The binder covers a mostly helical patch on a bacterial cytokinin riboside 5'-monophosphate phosphoribohydrolase, with strand and loop residues around its edges. Structures and outcomes here all come from computation, and none has been measured.

Target sequence: MRRVALFTGSSPGADARWSQAAVELTRSFARRGVGIVYGGASVGLMGAVADAALEEGAEVIGVIPRSVFSAEVPHHGLTGLHEVESMHERKALMASYADAFVALPGGIGTLEEIFEVWTWQQIGLHDKPVAFYDVHGYWQPLLAALDHMVEAGFVRASARDGLVVADNPDGLWAALSPAAPSTP

Starting binder, 71 residues: SRPEELRRRYRSWKNPTEESFDYVIEVFEEAGDDELADEVKRLKERAREEGDYNQYKIALGVYIAEFIARQ

This is the structural model for those sequences.
């Protein structure tokens, strides 16, 4: 696995444990030689994730639409920053650059992003892993809702079973890395 | 049909080329979907500048899927 996409909100959340967990996961992957693909912002949780990866010497690729510059200050310290024309283009490019997709703790925007790449997987556009980093049980209410949708017949059991769920960095790495890369 | 042929061609491309992108642009323009054609043109330019069309296969597929859904 060369690169992982990390989806998270622009807000650090109400509790520092969410940003601390996101940064811890990011450093863990960076130390394994995994590059980071993210939204390209220099501030908030996105910026903290990017800075943590850069501090560990990882490749960091950002994809940022011009339309959000008032809310998302572009990060000019990245290995690569790609300016795009739309949020749709952002997601399409991120999906091309990444080998796996991880939802960190976040809100509606994070959900929209992870569900879109999950949908793309389900219709055969890619076969890359789609994961929830369920640190401190953050995603458990959502996963319960997905289980209800499976029971109600609106989500296939195979689709739900294909989602990767882990609550710590080593567990997530093991689940995303069926043939762990050699780091000489 | 055009959508079925496009889907079949996309599935056959292990390593899309400049010609692959040009074909998609042509199909979208013939259908009058200039918005999606413009998105593929921007994607093609990135691939050309980087010398790597294969890097953008998934993004191309996303635009093809969107085109098919609009039919």

The binder's fourth helix lies across target His88, Ala92, Ala95 and Ser96. The preceding loop meets target Tyr97, and the third helix brings two arginines to target Glu89. Below, residues numbered above 80 are the target's, and the rest are the binder's unless stated. Each trial modifies the template, meaning the best design so far.

## Trial 1: Positions 10, 50, 58, 59

Tyr10 to Ile, Glu50 to Gln, Ile58 to Val and Ala59 to Tyr give a large predicted loss, with no reliable binding pose. In the template, Ala59 sits against target Ala92 and its backbone hydrogen-bonds to Ser96. A tyrosine probably cannot fit there, though the other replacements may contribute.

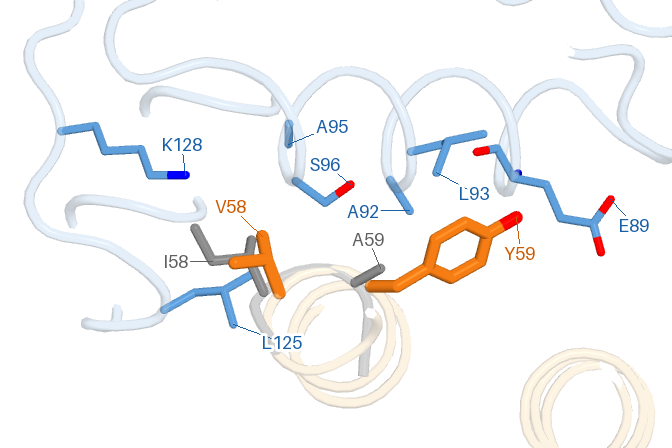
Ile58 to Val and Ala59 to Tyr near target Ala92, Ala95 and Ser96, with old side chains gray, new ones orange and target residues blue. Only one of the repeated predictions is pictured each time, with dashes for its possible hydrogen bonds; the text counts only contacts that most of the models share.

## Trial 2: Positions 59, 63

With Ala59 to Pro and Tyr63 to Glu, the design scores far below the template and cannot be placed confidently. Proline lacks a backbone NH and may disturb the helix beside target Ser96, while glutamate removes the ring that rested on His88.

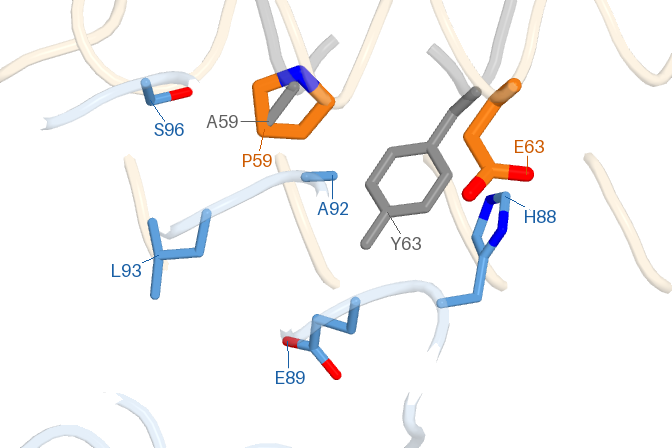
Ala59 to Pro and Tyr63 to Glu near target His88, Ala92 and Ser96.

## Trial 3: Positions 39, 43, 56, 66

Predicted affinity is much lower after Glu39 to Leu, Leu43 to Ile, Tyr56 to Ala and Glu66 to Gln. No dependable pose emerges. Glu39 and Leu43 only graze the target, so likelier causes are losing Tyr56, which covered Leu93 and hydrogen-bonded to Tyr97, or altering Glu66, which bonded to His88.

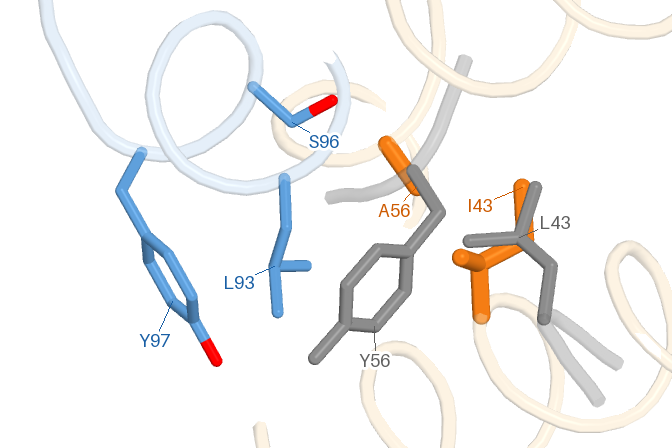
Tyr56 to Ala and Leu43 to Ile near target Leu93 and Tyr97.

## Trial 4: Positions 10, 43, 58, 61

Tyr10 to Phe, Leu43 to Ile, Ile58 to Ala and Gly61 to Met score far below the template, again without a trustworthy pose. Of the original residues, only Ile58 makes substantial contact, with target Ala95, His126 and Lys128. Alanine may be too short to fill that space.

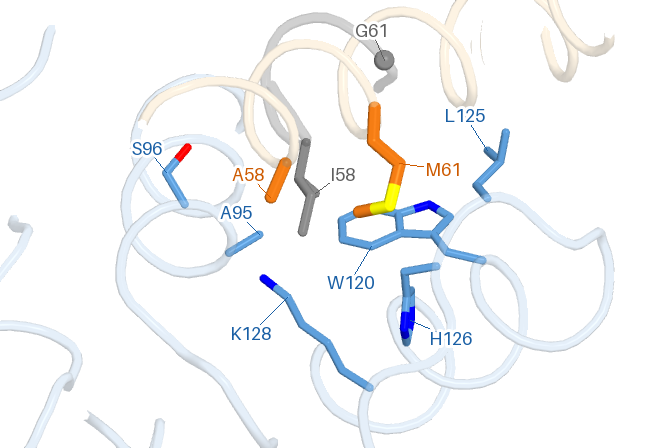
Ile58 to Ala and Gly61 to Met near target Ala95, Leu125 and His126.

## Trial 5: Positions 62, 63

Val62 to Trp with Tyr63 to Thr brings a predicted loss. Valine touched target Ala92 and Trp120. Tryptophan reaches further and hydrogen-bonds to Glu116, but Thr63 hardly meets His88. Despite some new contacts elsewhere, the Arg46–Glu89 salt bridge and Glu66–His88 hydrogen bond disappear, suggesting that the larger ring shifts the binder.

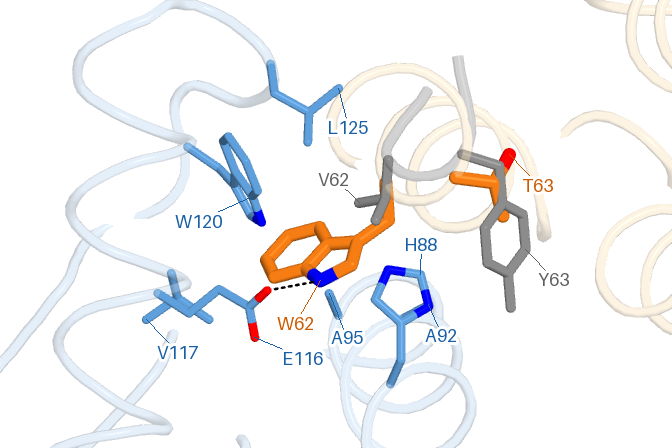
Val62 to Trp and Tyr63 to Thr near target His88, Glu116 and Trp120.

## Trial 6: Positions 58, 66

Ile58 to Val and Glu66 to Asp score above the template, and both are carried forward. Valine keeps target Ala95 and His126 but gives up Lys128. Aspartate preserves the hydrogen bond to His88 and also nestles against it, so the shorter acid may fit this gap better.

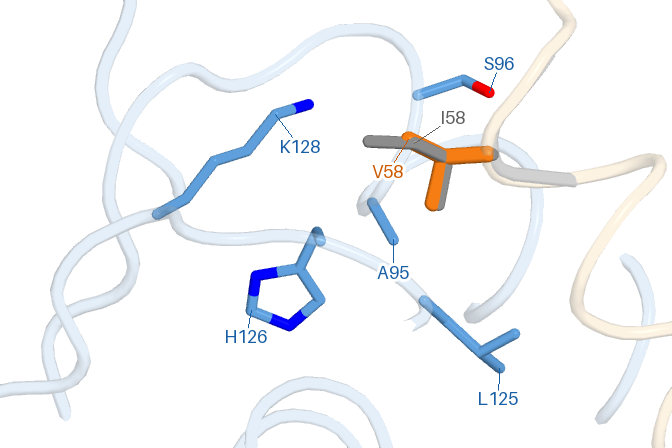
Ile58 to Val near target Ala95, His126 and Lys128.

## Trial 7: Positions 42, 46

A large predicted loss follows Arg42 to Ala and Arg46 to Phe. Both salt bridges to target Glu89 vanish, as does the hydrogen bond to the Glu83 backbone. Ala42 makes no lasting contact, and Phe46 retains only Leu93. Leaving this acidic edge without a positive partner is probably costly.

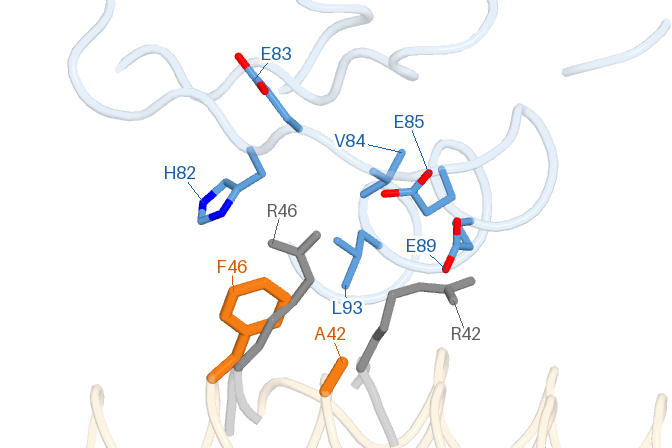
Arg42 to Ala and Arg46 to Phe near target Glu85, Glu89 and Leu93.

## Trial 8: Positions 61, 66

Gly61 to Trp and Asp66 to Leu leave predicted affinity essentially unchanged, so the template stays. Trp61 leans on target Leu125 and Arg11 reaches the same loop. Meanwhile Leu66 touches His88 without a hydrogen bond, and Val62 loses Ala92. These effects may cancel.

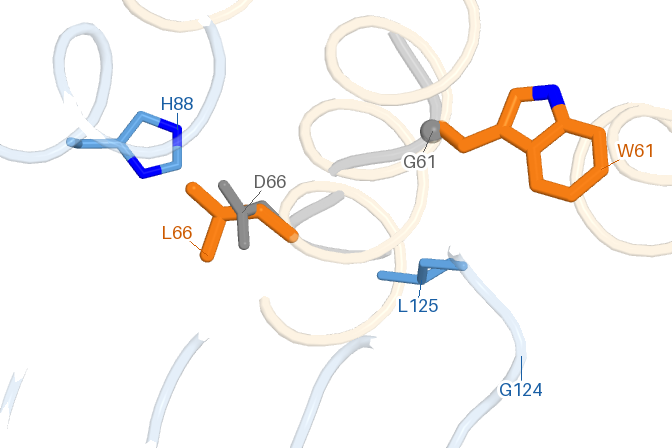
Gly61 to Trp and Asp66 to Leu near target His88 and Leu125.

## Trial 9: Positions 20, 58

Ser20 to Asp and Val58 to Ile score level with the template and are not kept. Position 20 lies off the interface, and isoleucine regains target Lys128 to no apparent benefit. This points to Asp66 as the likelier source of the predicted gain in trial 6.

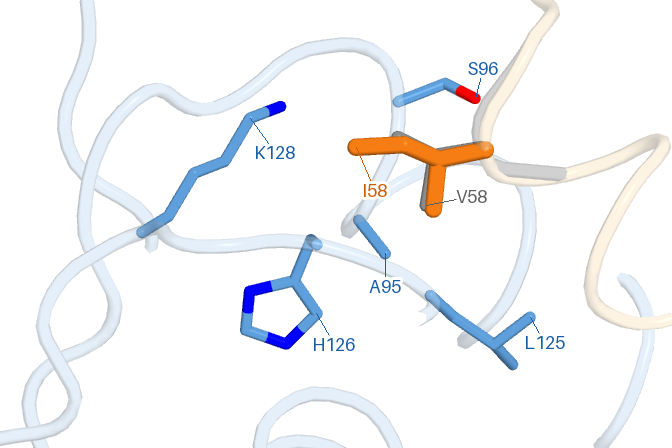
Val58 to Ile near target Ala95, His126 and Lys128.

## Trial 10: Positions 46, 66

Predicted affinity is lower with Arg46 to His and Asp66 to Glu. Histidine keeps target Leu93 but loses the bonds to Glu83 and Glu89. Glutamate still hydrogen-bonds to His88, without aspartate's snug contact. Either replacement could be responsible.

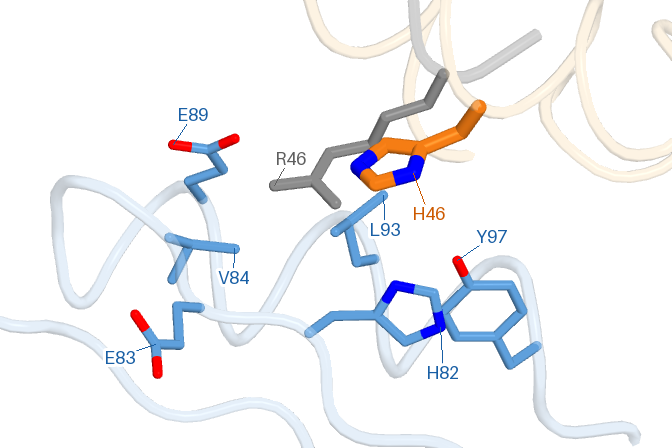
Arg46 to His near target Glu83, Glu89 and Leu93.

## Trial 11: Positions 10, 49

Tyr10 to Trp and Glu49 to Lys yield a predicted gain, giving a new template. On the first helix, tryptophan settles onto target Leu125, which tyrosine only brushed, plausibly burying more nonpolar surface. Gln55 also gains a hydrogen bond to target Arg3. Lys49 has no steady partner, although its charge could help near the target's glutamates.

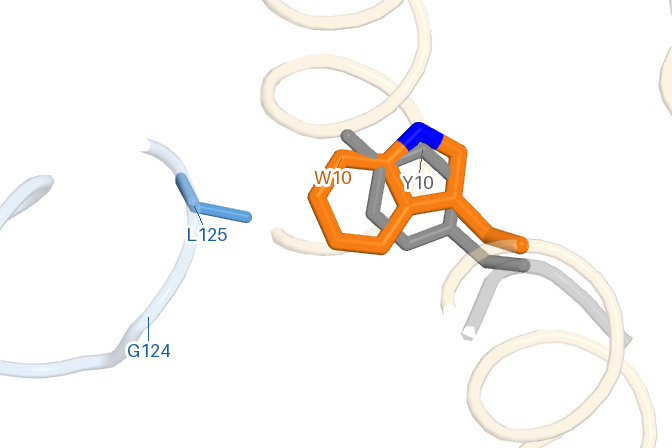
Tyr10 to Trp near target Gly124 and Leu125.

## Trial 12: Positions 59, 66

The design carrying Ala59 to Phe and Asp66 to Glu scores far below the template, with no credible pose. Glu66 has allowed a pose before, so suspicion falls on phenylalanine crowding target Ala92 and Ser96.

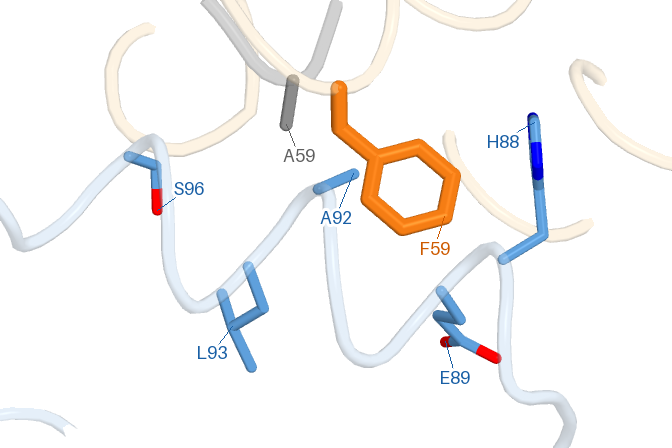
Ala59 to Phe near target Ala92, Leu93 and Ser96.

## Trial 13: Positions 20, 46, 55, 56

Predicted affinity is higher with Ser20 to Asp, Arg46 to Ile, Gln55 to Leu and Tyr56 to His, and all four join the template. Ile46 gives up arginine's polar bonds and rests against target His82 and Leu93, while Arg42 still pairs with Glu89. Leu55 and His56 lie on Ser96 and Tyr97 without their predecessors' hydrogen bonds, and Glu50 now bonds to Tyr97. Asp20 stays off the interface.

Close packing may be worth more here than exposed polar bonds, which compete with water, but no single replacement can be credited.

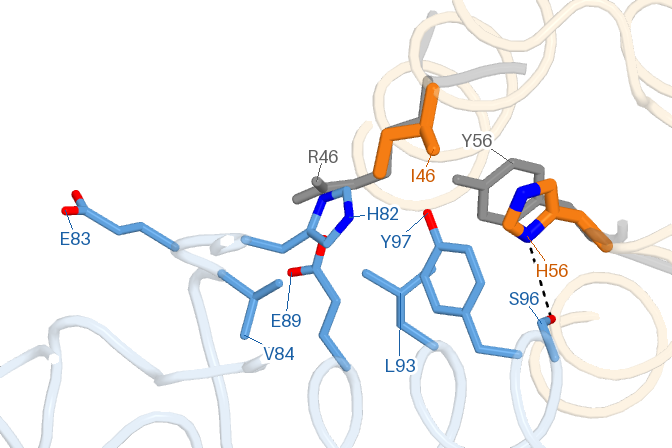
Arg46 to Ile and Tyr56 to His near target His82, Leu93, Ser96 and Tyr97.

## Trial 14: Positions 56, 58, 59, 63

His56 to Ser, Val58 to Gln, Ala59 to Met and Tyr63 to Lys cause a large predicted loss and leave the pose undetermined. They remove the rings beside target Tyr97 and Ala92, put a polar group by Ala95, and enlarge position 59. Any of these could disrupt the fit.

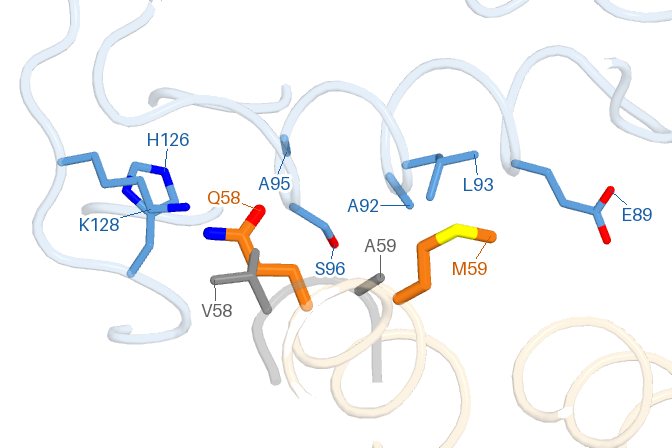
Val58 to Gln and Ala59 to Met near target Ala92, Ala95 and Ser96.

## Trial 15: Positions 9, 11

Arg9 to Lys and Arg11 to Lys make no appreciable difference to predicted affinity and are not adopted. Both preserve charge, and neither position holds the target before or after.

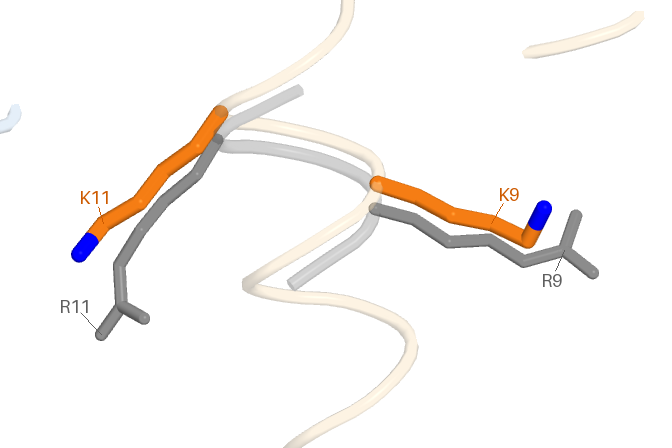
Arg9 to Lys and Arg11 to Lys, with no target residue close enough to draw.

## Trial 16: Positions 56, 62

His56 to Lys with Val62 to Leu scores far below the template. Lys56 trades target Ser96 for Leu93, and Leu62 trades His88 for Leu125. Ile46, Leu55 and Asp66 each lose a packing contact too, suggesting that the longer side chains unseat the binder.

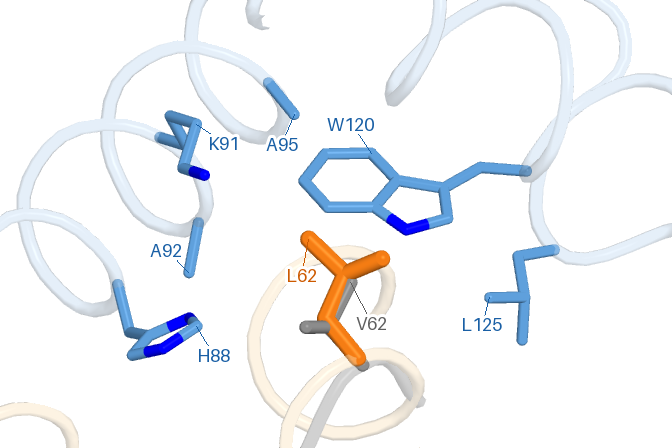
Val62 to Leu near target His88, Ala92, Trp120 and Leu125.

## What the target wants

The best design overall comes from trial 13. It scores far above the starting binder and has a confidently modelled interface.

Final sequence: SRPEELRRRWRSWKNPTEEDFDYVIEVFEEAGDDELADEVKRLKEIARKEGDYNLHKVALGVYIADFIARQ

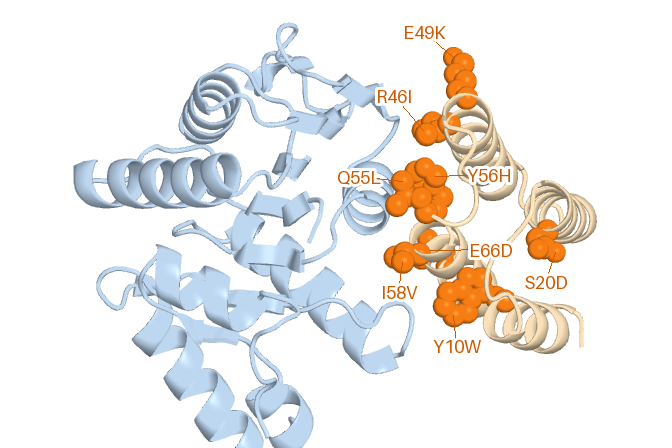
The final complex, with the target pale blue, the binder pale orange and side chains that differ from the start as orange spheres.

The predictions favor compact side chains on the binder's fourth helix: Ala59 against target Ala92 and Ser96, Val62 by Trp120, and valine or isoleucine at 58 over Ala95 and His126. Around these, they favor Tyr63 on Ala92, a short acid at 66 for His88, and Arg42 for Glu89. The best design also uses nonpolar Trp10 on Leu125 and Ile46 on His82 and Leu93, and surrounds Tyr97 with Glu50, Leu55 and a ring at 56.

Avoid bulk or proline at 59, enlarging 62, removing the ring at 56 or 63, and dropping both arginines facing Glu89. Each accompanies a predicted loss, though always in combination with other replacements or as a pair. Extra contacts help only if the rest of the interface stays seated.